# Designing a minibinder against Cas5

The target is CRISPR-associated protein Cas5.

Target sequence: MKVCIMEAFQFEIEGNWGHFKKPETNNNPLSHDIITKTALIGLVGAVLGIERTEMKGLFPVLSKDLLYSVKVVKPVKKISYGFISKEANNPTGKGSRKSFEFLKSPAFAIILSLYEEYAEKQSQKLFFEFKKSIFEECAIYTPILGWHNCPANLYYKSSGKIVGKGSDEFETNYFFSAKNHIPTPIDINGAFRVGFDRLPTYQNDDFWNCPDKYTDMIYLDSGQTLKVNGEYYVYEGMDISSHSIVEKCYMI

Starting binder: MAYTAEELFDALASVEGLDTSGVRLVDDDDDDDDYANYIETTSSKVLEVLIQLYAQFAGNRSLSS

The two are predicted to dock like this:
């Protein structure tokens, strides 16, 4: 059996607000519950100072070349905020009313991996530059949680590799797929809180069109773990205090 | 079909023979402006059915059977 070895690292992202826009929403934008792959690719651009016109072409490439997993660090909470655009200097007084759904105090732990065997050289370069920038706490543009008015703090946690795959029972606090995973029968006495999000897995270079690939995901409240049956990757890493980190998680 | 937490909560309540008396759609305690998309349960069977319902609503009704 050939072991799949992929470069990976773990970081946390948090801020006061977040907005991971659901692409099909227009006048009243709704947010995904958890950070999307599209938002992570945008974050790479912000940290590395990549201009928007150049980033358009990178979204489809990085969508294919990166995998991620996420767990919730703080409970997912949302708020709807309404405002009228006042910066338009509109002499007619016909400012547009906007209503945005925001995440309140979002916090996520992320494992990001490179498909090194299949990844283009550009994706490899950007992945390692991104990892280095988080480790050194050096971002070119302000890091964001999906939207430019949602600044983020980034915290390097560990570095390592994806060292294997499985398709059996595993325990995880990372998200998993409704389509590919089932919970193992358990007799529980504690409360479980689960959330649901239909997450995009590919972003084309034409932001007019919605992503044409989605995965229906289940996530757990902060601190919760569930045993499920299905596909997972094995992350092995080391934090800055030389503690070993082992995580089993589904990645998309 | 719908697969928001609220819609899944409503669908769960309609399942024949399932005891959903302890199932909650979790809200923030005292803040009218806040809301959450969690479903809370203490029942393994409810959780299994909930995940199966979500898979059906995701457009692959035979995947989990």
């Amino acid at each position: 059996m050939k072991v799949c070895i992929m470069e990976a690292f773990q970081f946390e992202i948090e801020g006061n607000w977040g907005h991971f826009k659901k692409p099909e929403t227009n006048n009243n934008p709704l947010s995904h519950d958890i950070i999307t792959k599209t938002a992570l690719i945008g974050l790479v651009g912000a940290v590395l100072g990549i201009e928007r016109t150049e980033m358009k072409g990178l979204f489809p490439v990085l969508s294919k070349d990166l995998l991620y997993s996420v767990k919730v660090v703080k409970p997912v909470k949302k708020i709807s905020y309404g405002f009228i655009s006042k910066e338009a200097n509109n002499p007619t007084g016909k400012g547009s009313r906007k209503s945005f759904e925001f995440l309140k105090s979002p916090a996520f732990a992320i494992i990001l991996s490179l498909y090194e065997e299949y990844a283009e050289k550009q994706s490899q370069k950007l992945f390692f530059e991104f990892k280095k920038s988080i480790f050194e706490e050096c971002a070119i543009y302000t890091p964001i949680l999906g939207w430019h008015n949602c600044p983020a703090n980034l915290y390097y946690k560990s570095s390592g590799k994806i060292v294997g795959k499985g398709s059996d029972e595993f325990e995880t606090n990372y998200f998993f797929s409704a389509k590919n995973h089932i919970p193992t029968p358990i007799d529980i006495n504690g409360a479980f809180r689960v959330g649901f999000d239909r997450l995009p897995t590919y972003q084309n270079d034409d932001f007019w069109n919605c992503p044409d690939k989605y995965t229906d995901m289940i996530y757990l409240d902060s601190g919760q773990t569930l045993k499920v049956n299905g596909e997972y990757y094995v992350y092995e890493g080391m934090d800055i205090s030389s503690h070993s980190i082992v995580e089993k998680c589904y990645m998309i | 079909m719908a697969y928001t937490a609220e819609e899944l909560f409503d669908a769960l309540a309609s399942v024949e023979g399932l005891d959903t008396s302890g199932v909650r759609l979790v809200d923030d305690d005292d803040d009218d402006d806040d809301y959450a998309n969690y479903i809370e349960t203490t029942s393994s069977k409810v959780l299994e059915v909930l995940i199966q319902l979500y898979a059906q609503f995701a457009g692959n009704r035979s995947l989990s059977s």

All structures and changes in binding described here are computed predictions, untested by experiment.

## Asp31Asn + Tyr54Phe + Leu63Arg

Problem: How does the starting design respond to one loop mutation and two in helix 2?

Solution: The mutant is a poorer predicted binder. Phe54 keeps tyrosine's contacts with target Ala178, Phe196, Asp216 and Ile218, Asn31 stays free, and Arg63 only grazes target Tyr214. Binder Tyr35 loses its backbone hydrogen bond to target Lys78, but no single mutation can be blamed.

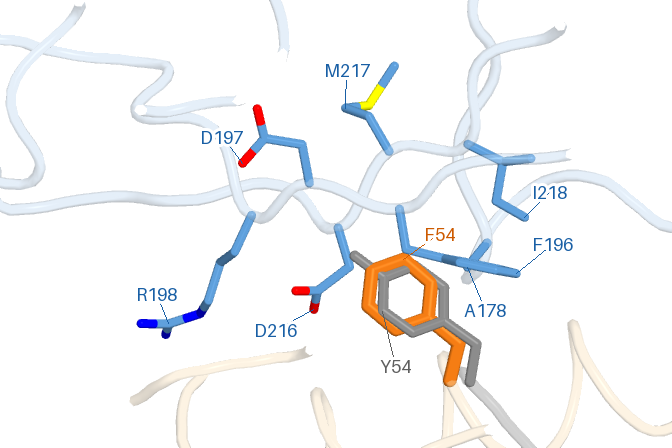
Tyr54Phe, with the old side chain gray, the new one orange, and target residues including Phe196 and Ile218 blue. In every panel, a dashed line is a polar contact in that particular model; the text counts only contacts that most of the models share.

## Tyr38His + Ile39Tyr + Glu40Ala + Ala55Met

Problem: What follows from rewriting much of strand 2 and enlarging a helix 2 alanine?

Solution: This is predicted to destabilize the complex greatly, and no reliable pose emerges. The original strand pairs with the target backbone at Val194 and forms a salt bridge to target Arg193, so the mutations may disturb a central anchor.

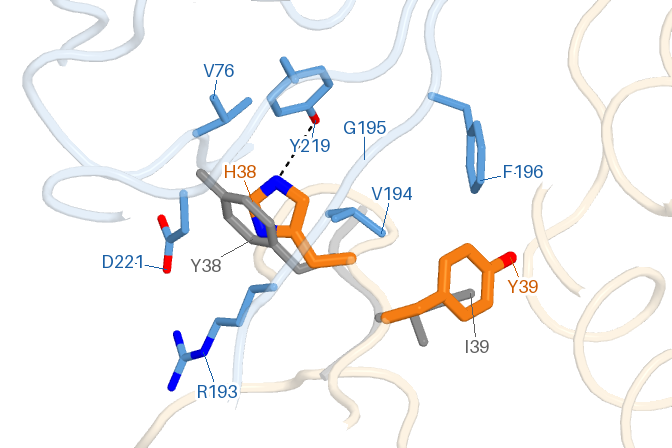
Tyr38His + Ile39Tyr near target Val194, Phe196 and Asp221.

## Asp31Ala + Tyr38Arg + Glu40Arg + Tyr54Val

Problem: How do two arginines in strand 2 fare alongside two smaller residues elsewhere?

Solution: A weaker binder is expected, and the pose shifts. Arg38 loses tyrosine's hydrogen bonds to target Val76 and Asp221, while Val54 no longer reaches target Asp216. Arg40 replaces the salt bridge to target Arg193 with a probably repulsive pairing of positive charges.

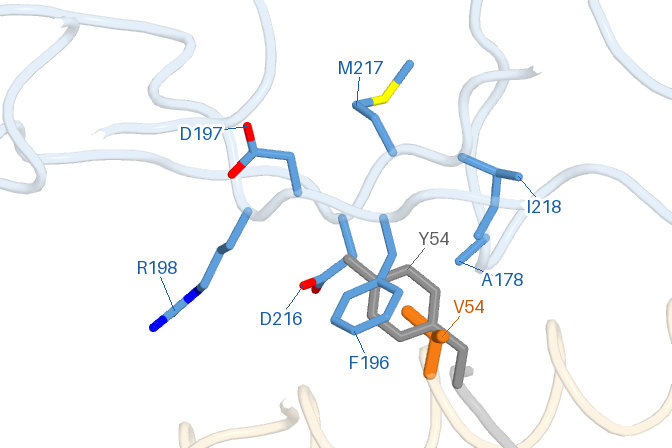
Tyr54Val beside target Ala178, Phe196 and Ile218.

## Asp28Ser

Problem: What happens when this loop aspartate becomes a small, neutral serine?

Solution: The mutant is a better predicted binder and becomes the working design. Ser28 still touches target Lys77, without the salt bridge. Binder Tyr35 loses its backbone bond to target Lys78, but binder Asn37 gains hydrogen bonds to target Val76 and Tyr219, which may outweigh the losses.

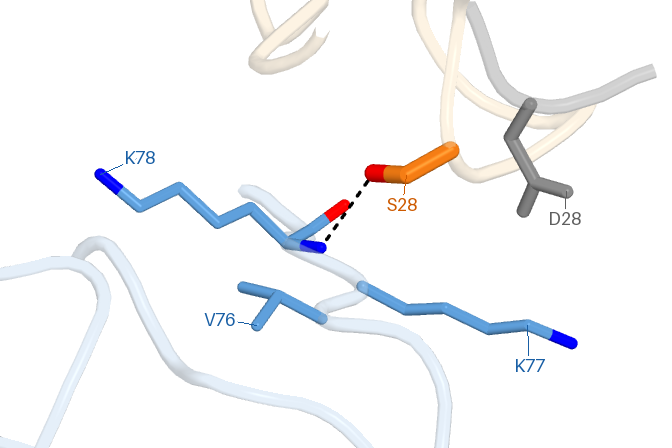
Asp28Ser near target Lys77, with the old binder overlaid on the new pose.

## Arg24Gln

Problem: Does removing a positive charge from strand 1 matter?

Solution: The mutation is predicted to destabilize the complex. Arg24 sits near the like-charged target Arg193, whereas Gln24 makes no lasting contact. Relieving repulsion should help, so local contacts do not explain the result. Binder Asn37 does lose its bond to target Tyr219.

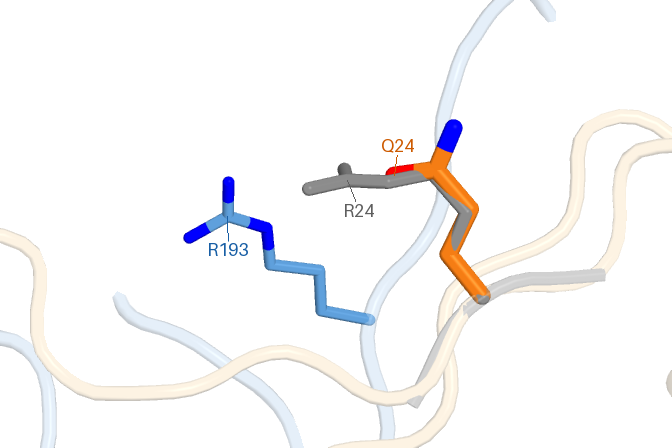
Arg24Gln and target Arg193.

## Tyr54Asn

Problem: What does a short amide do in place of this helix 2 ring?

Solution: The mutant is expected to be a much weaker binder. Asn54 still meets target Ala178 and Phe196 but loses Asp216 and Ile218, and binder Ala55 and Arg61 also lose packing. A small polar group probably covers this largely hydrophobic patch poorly.

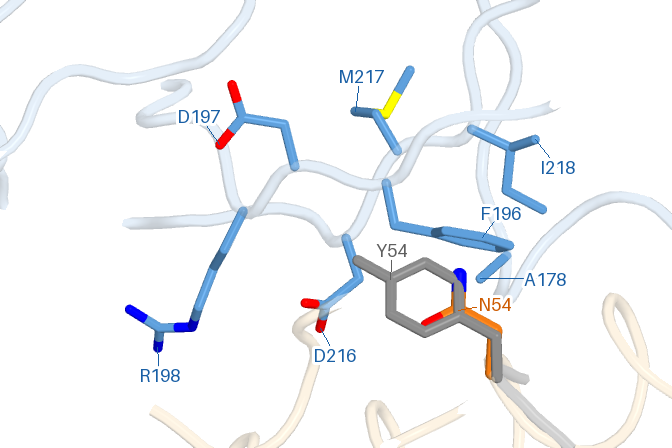
Tyr54Asn with target Phe196, Asp216 and Ile218.

## Ile39Glu

Problem: How does glutamate compare with isoleucine in strand 2?

Solution: It gives a far poorer predicted binder, with no dependable placement on the target. Ile39 lies against target Phe196 while its backbone bonds to target Val194. Burying a charge there would likely be costly and could disrupt the strand pairing.

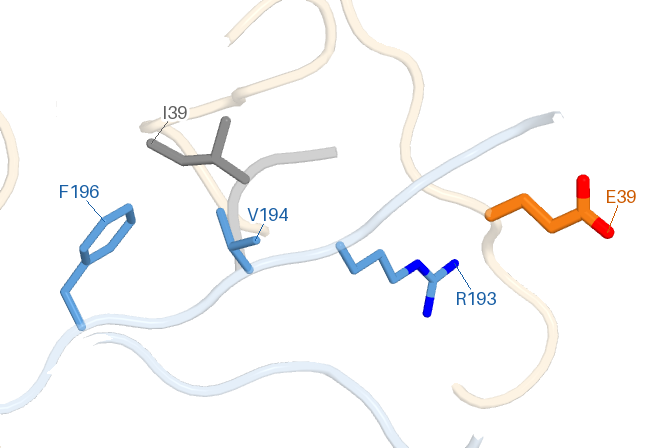
Ile39Glu overlaid on the earlier pose, near target Val194 and Phe196.

## Ser28Thr + Asn37Asp + Ile39Lys + Leu47Tyr

Problem: What comes of adding opposite charges to strand 2 while enlarging a loop and a helix residue?

Solution: A much weaker binder is expected, and its pose is uncertain. The mutations alter Asn37, a hydrogen-bond partner of target Tyr219, and Leu47, which nestles against target Phe192, Val194 and Leu226. Charge at binder position 39 is again suspect, though not isolated here.

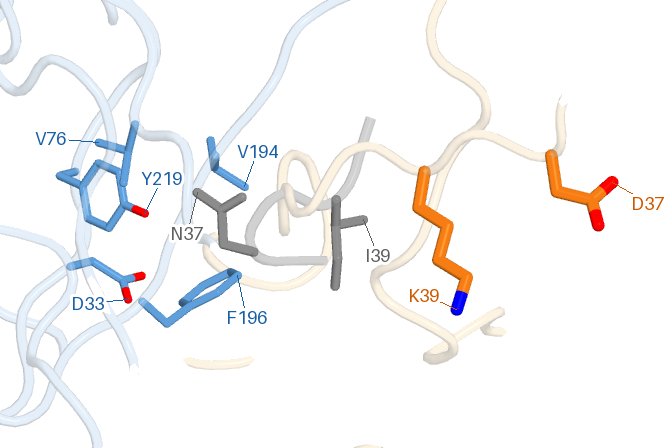
Ile39Lys + Asn37Asp overlaid on the earlier pose, near target Phe196 and Tyr219.

## Glu40Pro

Problem: What is the effect of proline in strand 2?

Solution: It is predicted to destabilize the complex severely, leaving no convincing pose. Glu40 touches target Ala191 and pairs with target Arg193. Proline removes that charge and restricts the backbone, probably distorting the strand between binder residues 39 and 41, which both bond to the target backbone.

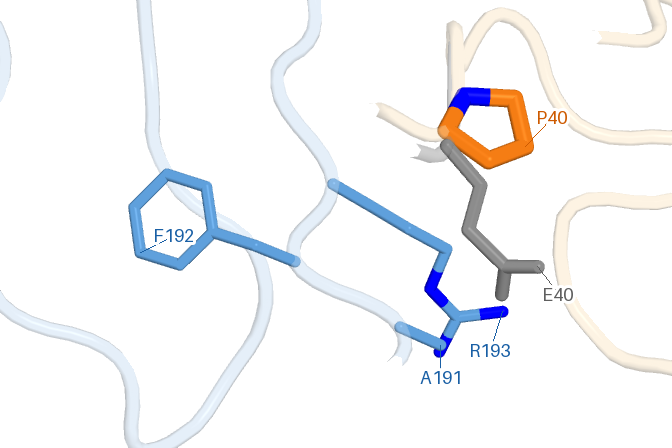
Glu40Pro beside target Ala191, Phe192 and Arg193.

## Ser44Phe

Problem: How does an aromatic ring fare at the start of helix 2?

Solution: This mutant is a poorer predicted binder. Ser44 hydrogen-bonds to the backbone of target Ile186, whereas Phe44 rests on target Pro183, Thr184 and Pro185. The new packing apparently fails to offset losses that include binder Arg61's salt bridge to target Asp216.

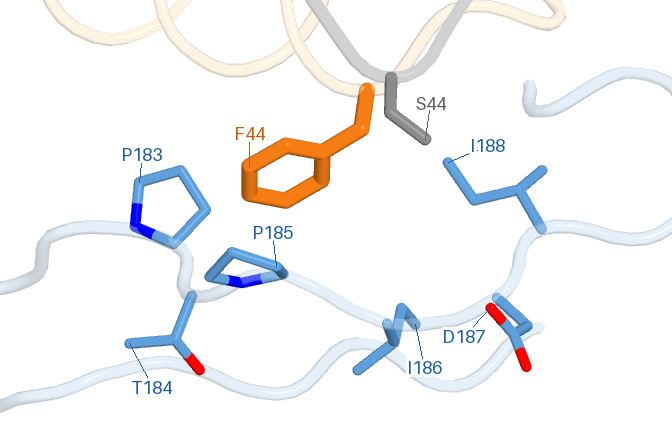
Ser44Phe along target Pro183 to Ile188.

## Tyr38Glu + Glu48Thr + Tyr54Trp + Arg61Ile

Problem: What results from another acid in strand 2 and three helix 2 mutations?

Solution: The result is a far poorer predicted binder that cannot be placed reliably. It gives up the Tyr38 ring, which lies against target Val194 and Tyr219, and the Arg61 charge that pairs with target Asp216. The effects of Thr48 and Trp54 cannot be separated from these.

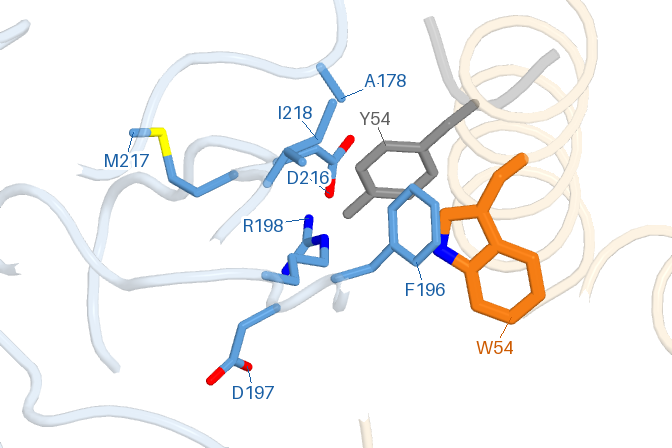
Tyr54Trp near target Ala178, Phe196 and Ile218.

## Met1Trp + Ser43Trp + Glu48Leu + Tyr54Lys

Problem: How do two loop tryptophans combine with altered charges on helix 2?

Solution: Together they are predicted to destabilize the complex greatly, and the pose is unresolved. Met1 and Ser43 have little or no target contact, and Glu48 touches target Pro183. Losing the Tyr54 ring beside target Phe196 is a plausible cause, given Tyr54Asn.

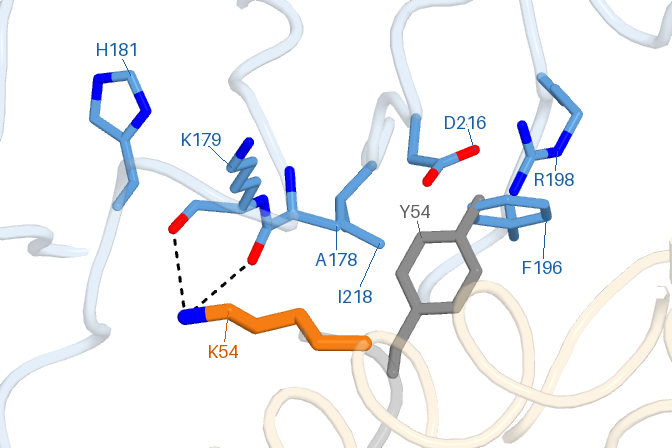
Tyr54Lys near target Phe196, Arg198 and Asp216.

## Tyr38Leu

Problem: What changes when leucine replaces this strand 2 tyrosine?

Solution: The mutant is a comparable predicted binder and is not adopted. Leu38 loses the hydrogen bonds to target Val76 and Asp221 but still fits against target Arg193, Val194, Tyr219 and Asp221. Packing may therefore matter more here than the hydroxyl.

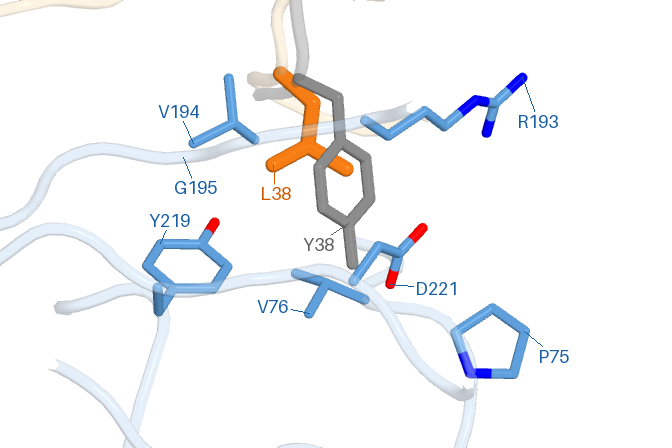
Tyr38Leu among target Val194, Tyr219 and Asp221.

## Asp30Gly + Ile51Leu + Gly59Glu

Problem: What does a loop glycine do together with two helix 2 mutations?

Solution: The combination is predicted to stabilize the complex and joins the working design. Leu51 keeps target Pro183 and Ile218 and adds Phe176. Gly30 brushes target Arg193, while Glu59 has no steady partner. Binder Ser28 and Tyr54 gain hydrogen bonds to target Arg193 and Met217, respectively. Both hydrophobic fit and loop flexibility could contribute.

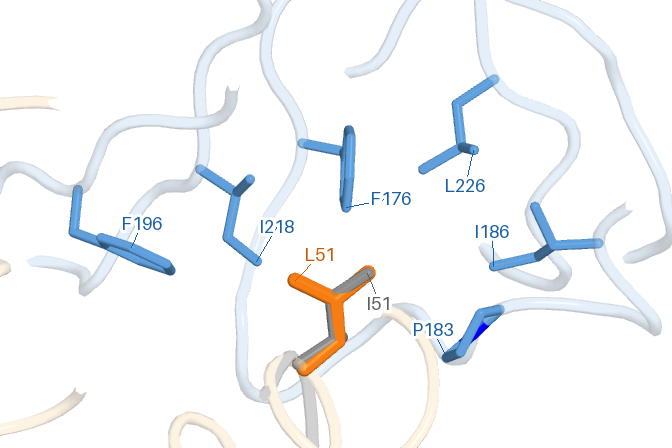
Ile51Leu among target Phe176, Pro183 and Ile218.

## Ala2Ser + Ser28Asp + Ser43Pro + Ala58Arg

Problem: How does restoring binder Asp28 play out with two other loop mutations and a helix 2 arginine?

Solution: The mutant is expected to be a far weaker binder. Asp28 loses serine's contacts with target Pro75, Lys77 and Arg193, and Arg58 approaches the like-charged target Arg198. Either could hurt, while Ser2 and Pro43 make no lasting contact.

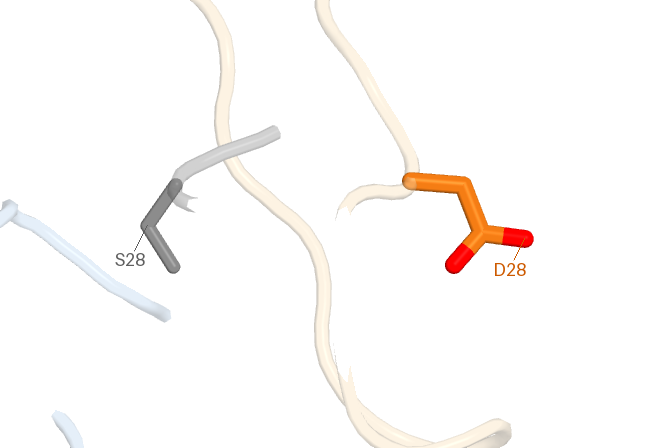
Ser28Asp, with the old binder overlaid on the new pose and no target residue close enough to draw.

## Asn37Pro + Ile39Met + Glu48Tyr

Problem: What do proline and methionine in strand 2 bring, alongside tyrosine in helix 2?

Solution: They make a poorer predicted binder. Met39 and Tyr48 preserve their predecessors' contacts, but Pro37 cannot donate asparagine's hydrogen bonds, and those to target Val76 and Tyr219 vanish. Binder Ser28 also disengages, which may add to the cost.

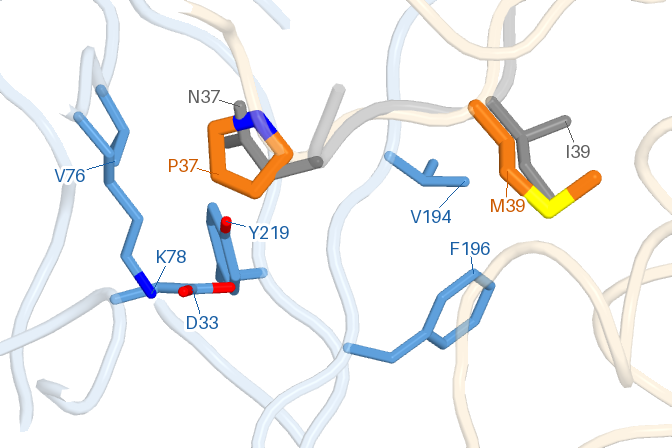
Asn37Pro + Ile39Met near target Val76, Phe196 and Tyr219.

## Leu8Val + Tyr35Lys + Ile39Trp + Ser44Asp

Problem: What is the net effect of mutating both helices, the long loop and strand 2?

Solution: A stronger binder is expected, and this becomes the working design. Lys35 keeps tyrosine's hydrogen bond to target Ser80 and adds a salt bridge to target Glu101. Trp39 maintains strand pairing and contact with target Phe196, which Val8 loses and binder Leu51 gains. Asp44 keeps a bond to the target's Ile188 backbone despite nearby Asp187, and binder Glu59 now pairs with target Lys179. The salt bridges plausibly help, but no mutation is isolated.

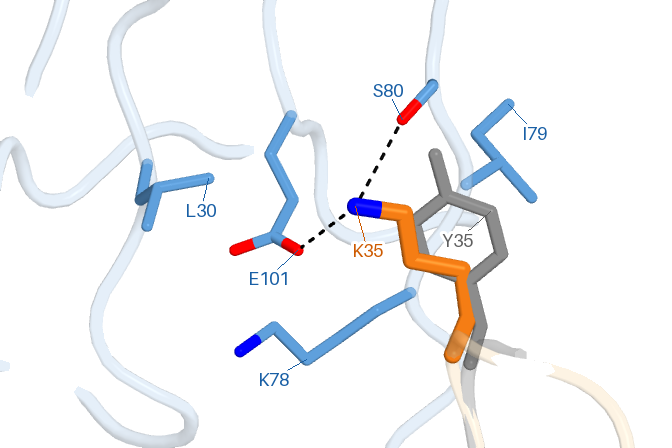
Tyr35Lys beside target Lys78, Ser80 and Glu101.

## Glu48Gln

Problem: Does neutralizing this helix 2 glutamate matter?

Solution: The mutant is expected to be about as strong a binder, so the working design stays. Gln48 rests on target Ile186, which Glu48 only skims, suggesting that the charge matters little.

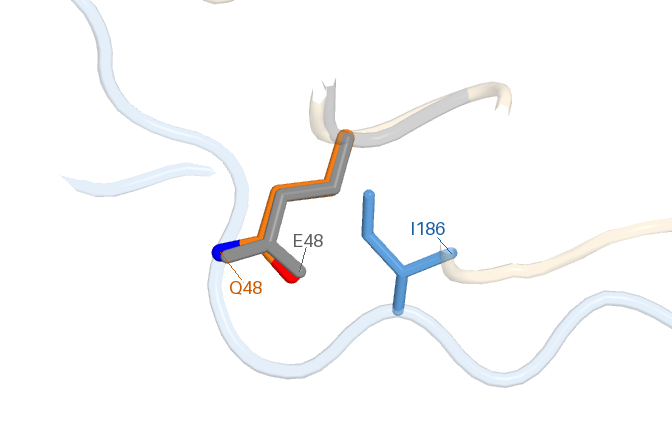
Glu48Gln beside target Ile186.

## What the predictions favor

The best design carries Leu8Val + Asp28Ser + Asp30Gly + Tyr35Lys + Ile39Trp + Ser44Asp + Ile51Leu + Gly59Glu. It is a far better predicted binder than the start, with a confidently modelled interface.

Final binder: MAYTAEEVFDALASVEGLDTSGVRLVDSDGDDDDKANYWETTSDKVLEVLLQLYAQFAENRSLSS

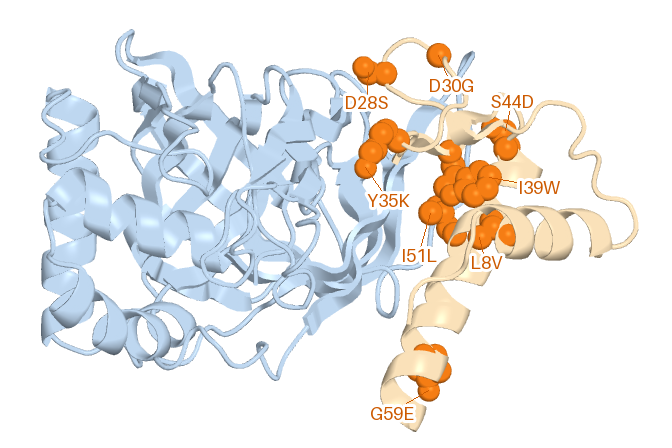
The final complex, with the target pale blue, the binder pale orange and the mutated side chains as orange spheres.

The predictions favor a binder strand whose residues 39 and 41 pair with the target backbone at Val194 and Phe192. Along it, they favor tyrosine or leucine at 38, a hydrophobic isoleucine or tryptophan at 39, and glutamate at 40 facing target Arg193. On helix 2, binder Leu47, Leu50, Leu51 and Tyr54 cover the hydrophobic surface around target Phe192, Phe196 and Ile218.

At the edges, serine is preferred to aspartate at binder position 28, and Asn37 supplies hydrogen bonding. Binder Lys35 and Glu59 complement target Glu101 and Lys179, though both are tested only in combinations. The predictions argue against charge at binder position 39, proline in strand 2, a small polar residue at 54, phenylalanine at 44 and glutamine at 24.